Side-chain swaps in a minibinder against a HEPN AbiU2-like protein

The surface covered by the binder was a mostly helical face of a HEPN AbiU2-like domain-containing protein from Alphaproteobacteria, with an adjoining loop. The binder had 64 residues and two helices. All structures and outcomes here were computed, and no affinity was measured.

Target: MARIRMLGDEELLSAHQRVGMIINAGSRLEEAVAYLQWQLTAFSWDKDNPQATASDRQLALRTERANWDKYAHLNDRLRLTTKAFDAQHVANVVSTDRKLKTLRSQWNTLSERARKLGEKRNLIGHTFLTWSSGKVFREIGRPWSERVEVSEKDDNDQISEIGALTTEIALYTTELGTLLPFSDDDQIITTV

Starting binder: HGGFYDLWDDATSFVLDQMRDLRRRFRSGTSREDRRELREEREELREILREILEEFEELLEKFK

A model of the two together, with the target as the first chain:
């Protein structure tokens, strides 16, 4: 009976943990995009319902959240967010405001970065980890089955890139929210 | 190792918590006075988010 742990047990465990981290990071990015999507959808609803109370708004937006929470994946959220940007009410204010035009253009860059990071994360989700000859390998997909040696640096860089993009989307959403002319209960804001 | 994950987790959890809070405040409706206070809080939030972004950029070894 061997008391010695097999070489690679810690390395293989760490590699599995990093897969979990990459998947979790991707889910947090999805959530950040969902908040942006929600903000755009809320603006369009606000313009369609100018007489709505805060109570009416809360109910309507809770119902809409339930719909897009159910089965949306990152690529679906990116597509729906772009669609929400191009919806009539948002497109109207974008067409007449230079800062909103800039933000709309920036969304194309952010969206493409998110798509690429999402594709890398999805690829990892379809792989298996193996131990061979003192190294950890990731077996990538079909039909080409060629192994790739796992790199801790590459994995940590991917996690960091997703974190950076999540933060950038939050910054972007905050700025967009200050520029979108939501209706208020207080009419004074709309005259200044 | 564990330091990196903890930093990453704390930073992105803070980011998402703040986005959730902004959504909650919108749902509740706001007066003009509340919006002035929110504007000041948003500026502080943006500064914190820029600092978090800088930390991620350092982790990606953008400085030599």
């Amino acid at each position: 009976m061997a008391r010695i742990r097999m070489l690679g047990d810690e390395e293989l465990l760490s590699a599995h943990q990093r897969v979990g981290m990459i998947i979790n990071a991707g889910s947090r990015l999805e959530e950040a995009v969902a908040y942006l999507q929600w903000q755009l959808t809320a603006f369009s609803w606000d313009k369609d319902n100018p007489q709505a109370t805060a109570s009416d708004r809360q109910l309507a937006l809770r119902t809409e959240r339930a719909n897009w929470d159910k089965y949306a994946h990152l690529n679906d959220r990116l597509r729906l967010t772009t669609k929400a940007f191009d919806a009539q009410h948002v497109a109207n204010v974008v067409s007449t405001d230079r800062k909103l035009k800039t933000l709309r253009s920036q969304w194309n860059t952010l969206s493409e970065r998110a798509r690429k990071l999402g594709e890398k994360r999805n690829l990892i989700g379809h792989t298996f980890l193996t131990w061979s000859s003192g190294k950890v390998f990731r077996e990538i997909g079909r039909p080409w089955s060629e192994r790739v040696e796992v790199s801790e640096k590459d994995d940590n860089d991917q996690i960091s890139e997703i974190g950076a993009l999540t933060t950038e989307i939050a910054l972007y959403t905050t700025e967009l929210g200050t520029l979108l002319p939501f209706s208020d209960d207080d009419q004074i804001i709309t005259t200044v | 190792h564990g330091g990196f994950y903890d930093l990453w987790d704390d930073a992105t959890s803070f980011v998402l918590d703040q986005m959730r809070d902004l959504r909650r405040r919108f749902r509740s409706g706001t007066s003009r006075e509340d919006r002035r206070e929110l504007r000041e809080e948003r500026e502080e939030l943006r500064e914190i988010l820029r600092e978090i972004l800088e930390e991620f950029e350092e982790l990606l070894e953008k400085f030599k």

Each variant was made from, and compared with, the best design so far, called the template.

1. The variant with valine in place of Leu22, lysine in place of Arg46 and alanine in place of Leu49 was predicted to bind worse. No reliable pose emerged. Arg46 had formed a salt bridge with target Glu175, and Leu49 had rested on target Thr167, Ala170 and Leu171, packing that alanine may be too small to supply.

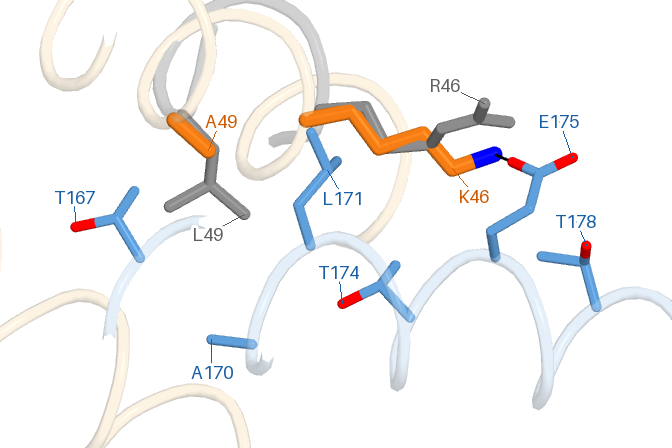
Lysine at 46 and alanine at 49 near target Ala170, Leu171 and Glu175, with old side chains gray, new ones orange and target residues blue. The close-ups each come from a single predicted structure, whose polar contacts are dashed; the text follows the consensus of the predictions, so the two can differ.

2. Lysine in place of Arg23, methionine in place of Phe26, phenylalanine in place of Leu49 and valine in place of Leu53 were expected to make a far poorer binder. The original residues had covered target Tyr35, Trp38, Phe182 and the helix around Thr167. Without a dependable pose, no single swap could be blamed.

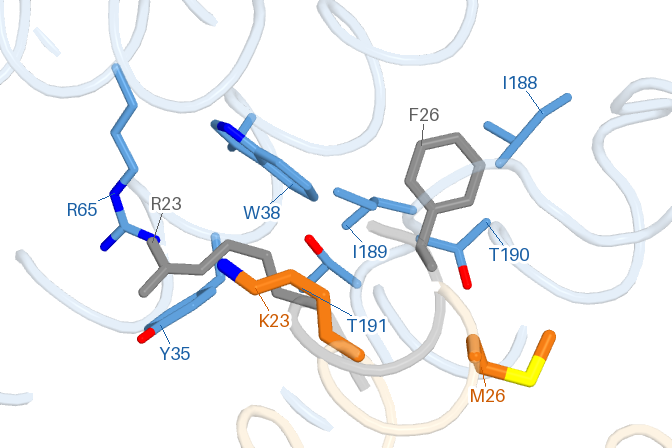
Lysine at 23 and methionine at 26 near target Tyr35, Trp38 and Arg65.

3. With leucine in place of Met19, predicted affinity stayed about the same. Both side chains lay against target Ala32, Tyr35, Ala170 and Thr173, suggesting that either hydrophobic shape fitted. The template kept methionine.

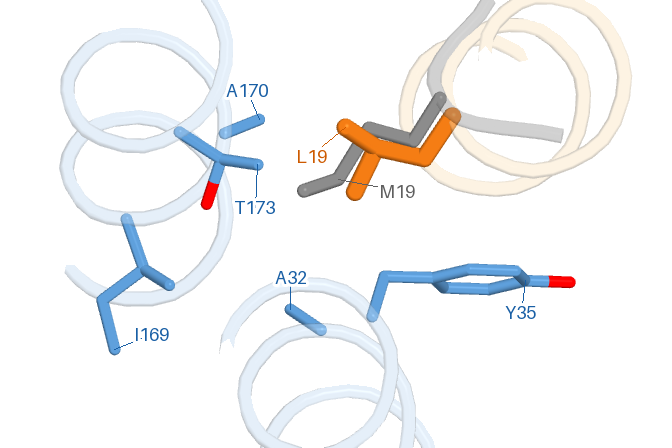
Leucine at 19 among target Ala32, Tyr35, Ala170 and Thr173.

4. With glutamate in place of Leu49 and leucine in place of Phe56, computed binding was much reduced. The complex could not be modelled confidently. A charge beside nonpolar target Ala170 and Leu171 was plausibly costly, as was removing the ring over target Gly163 and Ala164.

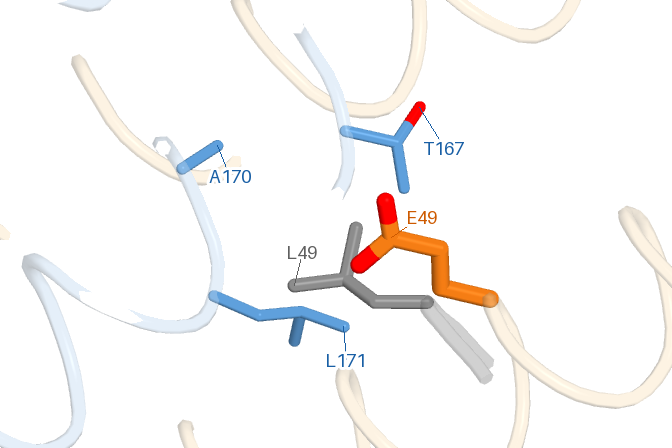
Glutamate at 49 near target Thr167, Ala170 and Leu171.

5. Bearing alanine in place of Thr12, the binder was predicted to bind far less strongly. Threonine had hydrogen-bonded to target Arg28, which alanine's side chain cannot do. No reliable pose remained, but this lone swap suggested that the hydroxyl, or threonine's extra bulk, was important.

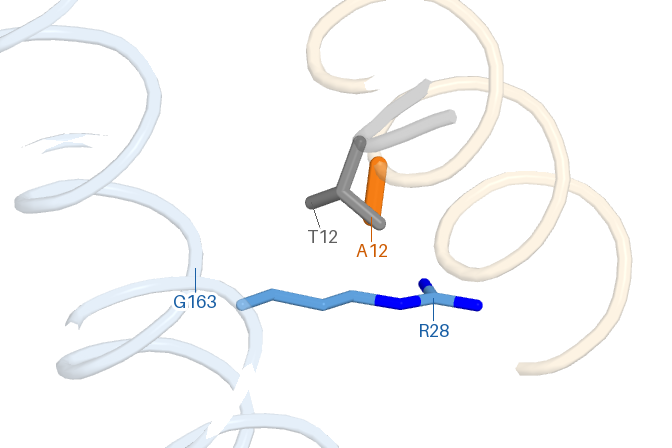
Alanine at 12 near target Arg28 and Gly163.

6. This variant had asparagine in place of both His1 and Asp9, phenylalanine in place of Leu16 and tyrosine in place of Phe26; predicted binding diminished. The pose shifted, position 1 let go of target Glu152, and position 26 left target Trp38 and Phe182. Neutral Asn9 reached target Asn24 but gave up the salt bridge to Arg28, a plausible cost.

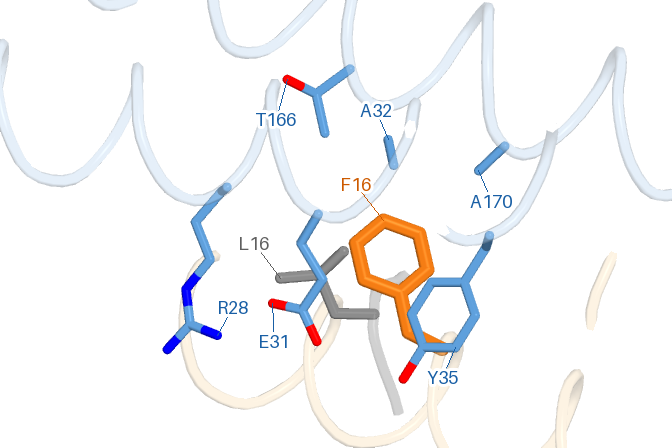
Phenylalanine at 16 near target Glu31, Ala32 and Ala170.

7. The variant with asparagine in place of Phe26 and leucine in place of Arg42 was predicted to bind better. Asn26 still touched target Phe182 and added hydrogen bonds, through its own backbone to target Arg57 and to the backbone of target Gly177. Leu42 kept the packing on target Thr174 and Thr178 without a charge. Either could have helped, and both entered the template.

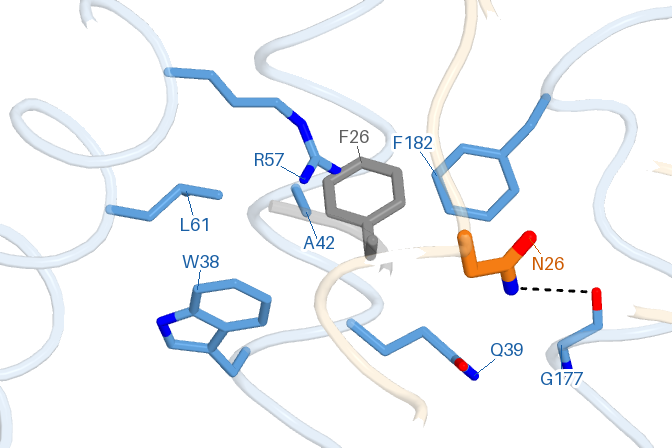
Asparagine at 26 near target Arg57, Gly177 and Phe182.

8. Glutamate in place of both Ser28 and Leu60 was expected to make a poorer binder. Position 28 traded a backbone hydrogen bond with target Asp46 for contact with Gln58. Leu60 had touched target Asp157, Ser160 and Glu161, whereas glutamate kept only Ser160, perhaps repelled by the acidic neighbours.

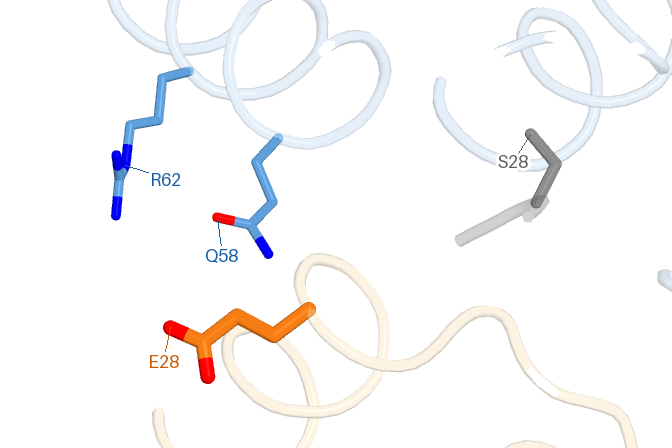
Glutamate at 28 near target Gln58 and Arg62, with the old binder laid onto the new pose.

9. With proline in place of Tyr5 and leucine in place of Arg35, predicted affinity fell sharply. Tyr5 had leaned on target Met21, while Arg35 had only grazed the target near Phe182. No trustworthy pose emerged, and those modest contacts did not explain so large a drop.

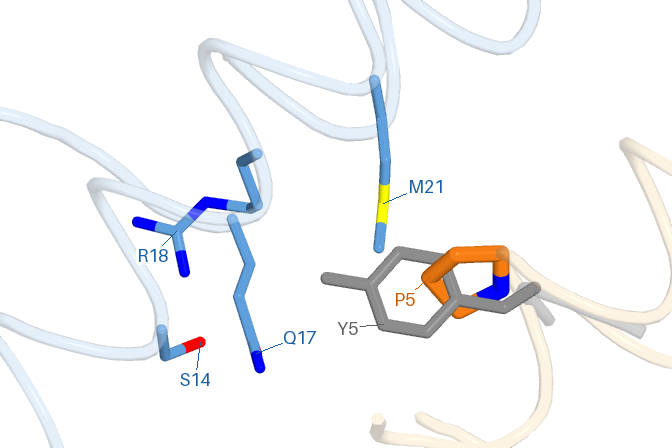
Proline at 5 near target Gln17, Arg18 and Met21.

10. With isoleucine in place of Leu16 and phenylalanine in place of Asn26, modelled binding was reduced. Isoleucine, which branches closer to the backbone, retained target Arg28, Glu31 and Ala32 but missed Tyr35. Phenylalanine still met target Phe182 but lost the hydrogen bonds at 26. Both losses may have contributed.

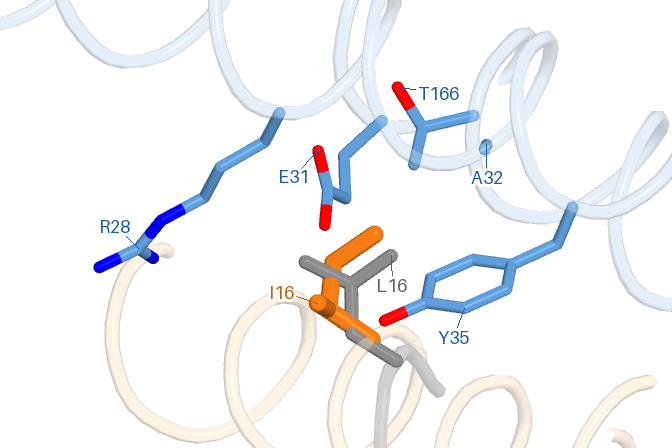
Isoleucine at 16 near target Arg28, Glu31, Ala32 and Tyr35.

11. Bearing asparagine in place of Arg24, glutamate in place of Arg27 and lysine in place of Arg50, the binder was expected to bind more strongly. Arg27 had sat beside the like-charged target Arg57, whereas Glu27 formed salt bridges with target Arg62 and Arg65 and a hydrogen bond with Trp38. Position 24 remained marginal and 50 stayed on target Leu171, so charge reversal seemed the likeliest explanation. All three were carried forward.

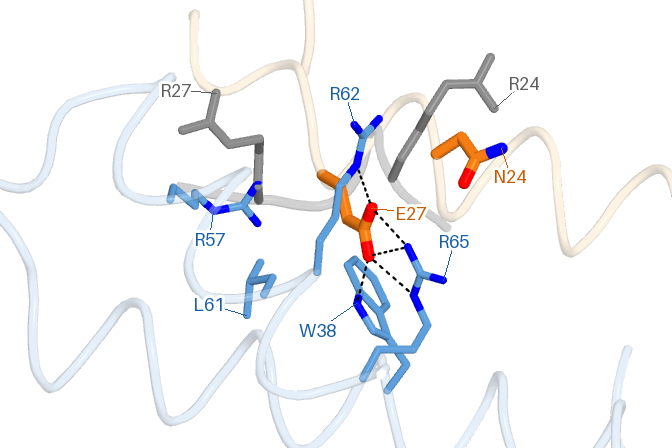
Glutamate at 27 and asparagine at 24 near target Trp38, Arg62 and Arg65, with the old binder laid onto the new pose.

12. This variant had phenylalanine in place of Leu16, histidine in place of Arg35 and tyrosine in place of Phe56; predicted binding was greatly diminished. Phe16 kept target Glu31 but lost Arg28 and Ala32, perhaps being too bulky. His35 exchanged a salt bridge with target Asp46 for contact with Phe182, while Tyr56 kept its predecessor's partners and added target Thr167.

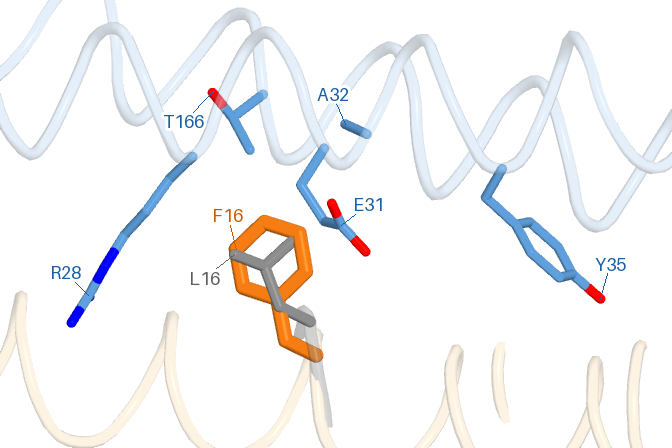
Phenylalanine at 16 near target Arg28, Glu31 and Ala32.

13. The variant with alanine in place of Gly29 was predicted to bind better. This loop position only brushed the target, at Arg57 before and Ala54 afterwards, so direct contact explained little. Alanine may have stiffened the loop, and binder Arg35 gained a salt bridge with target Asp184. The swap joined the template.

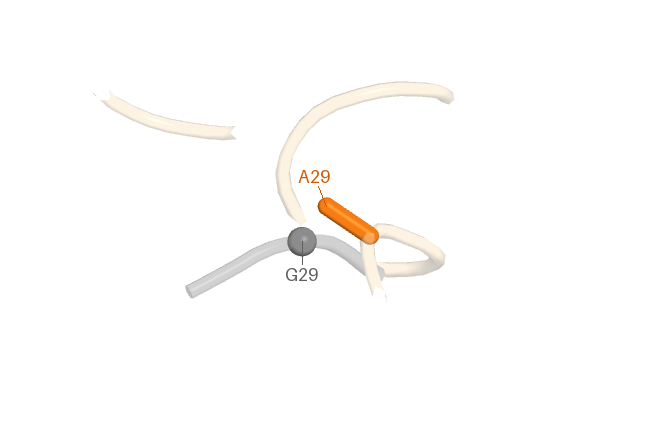
Alanine at 29, with no target residue close enough to be drawn.

14. Phenylalanine in place of Arg23 and valine in place of Phe63 were expected to make a far poorer binder. Phe23 stayed on target Tyr35 and Trp38, but binder Glu27 lost its hydrogen bond to that tryptophan. Val63 no longer held target Lys153, Asn156 or Asp157. Relieving the like-charge pairing of Arg23 with target Arg65 apparently did not compensate.

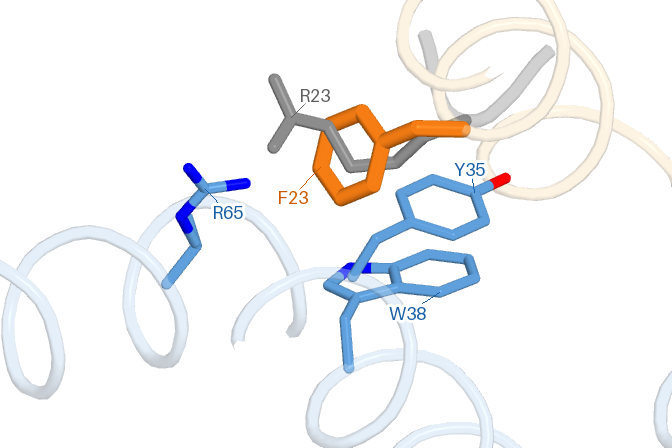
Phenylalanine at 23 near target Tyr35, Trp38 and Arg65.

15. With alanine in place of Tyr5 and lysine in place of Arg39, predicted affinity was roughly unchanged. Position 5 moved from target Gln17, Arg18 and Met21 to Asn156 and Ile159, which binder Phe4 vacated. Position 39 moved from target Phe182 and Asp184 to Thr178. The exchanges seemed to balance, and neither swap was kept.

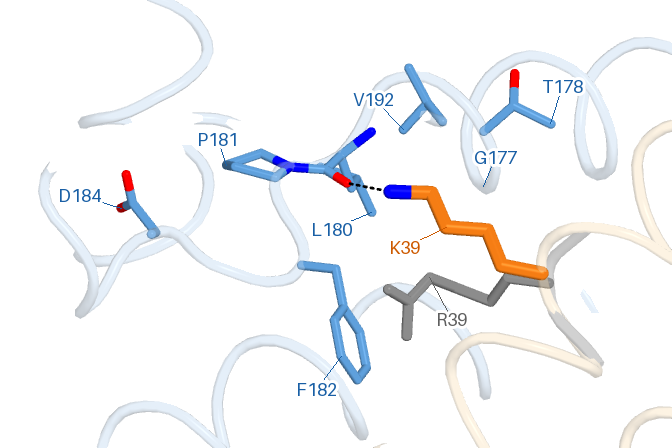
Lysine at 39 near target Thr178, Phe182 and Asp184.

16. With tryptophan in place of Arg23 and leucine in place of Glu27, computed binding was reduced. Tryptophan reached target Ala42 and Leu61, but leucine could keep neither the salt bridges to target Arg62 and Arg65 nor the hydrogen bond to Trp38. Hydrophobic packing appeared a poor substitute on this basic patch.

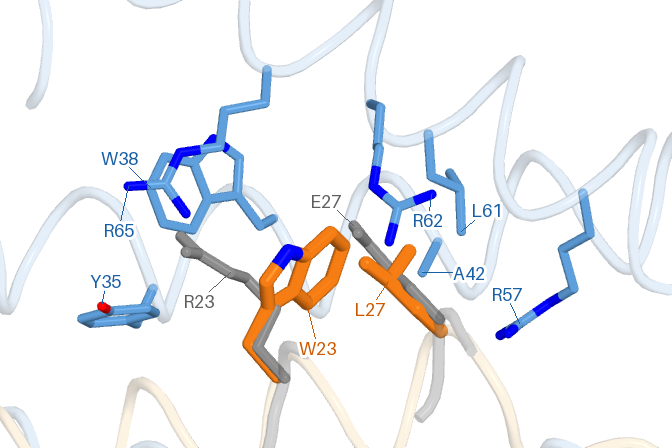
Leucine at 27 and tryptophan at 23 near target Trp38, Leu61, Arg62 and Arg65.

17. Bearing isoleucine in place of Phe4, proline in place of Tyr5, leucine in place of Arg35 and aspartate in place of Glu47, the binder was predicted to bind more strongly. Pro5 took over target Asn156 and Ile159 from position 4, and binder Trp8 shifted onto target Ser160 and Ala164. Leu35 traded the salt bridge with target Asp184 for hydrophobic contact with Phe182 and Ile188, while position 47 still had no steady partner. Pro5 and Leu35 had fared very badly in variant 9, so their value apparently depended on the surrounding sequence. All four swaps were kept.

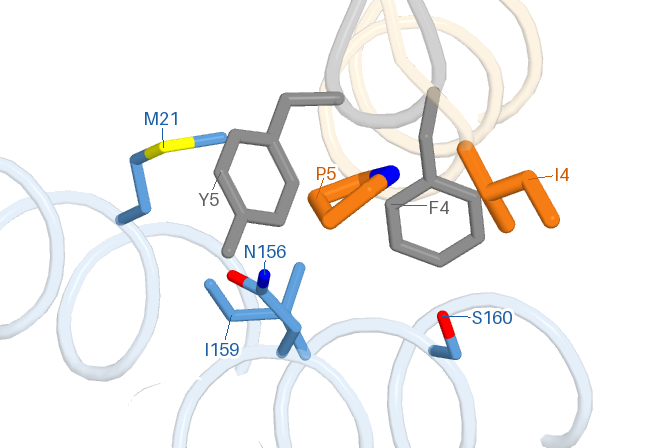
Proline at 5 and isoleucine at 4 near target Asn156, Ile159 and Ser160, with the old binder laid onto the new pose.

Variant 17 was the best design overall, with a confidently modelled interface and far better predicted binding than the start.

Final binder: HGGIPDLWDDATSFVLDQMRDLRNRNESATSREDLRELREELEELRDILKEILEEFEELLEKFK

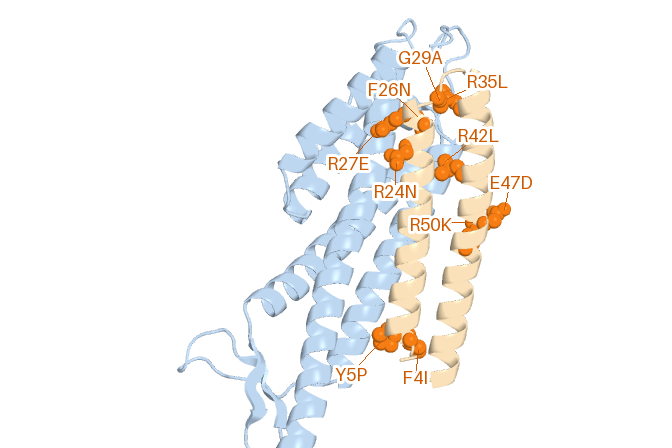
The whole final complex, with the target pale blue, the binder pale orange and side chains that differ from the start as orange spheres.

The predictions favored a binder that met the target's arginines with polar or acidic partners: Asp9 and Thr12 for target Arg28, Asn26 for target Arg57, and Glu27 for target Arg62 and Arg65. Between these sites, binder Leu16, methionine or leucine at 19, and Arg23 covered the target helix bearing Tyr35 and Trp38. Binder leucines at 42, 49 and 53 lined the target helix from Thr167 to Gly177. Alanine suited binder position 29 and, in the final context, so did proline at 5 and leucine at 35.

The clearest thing to avoid was alanine at binder position 12. The predictions also disfavored variants with isoleucine or phenylalanine at 16, replacements for Arg23 or Leu49, leucine at 27, glutamate at 60 or valine at 63, although each of these came with other swaps and was never tested alone.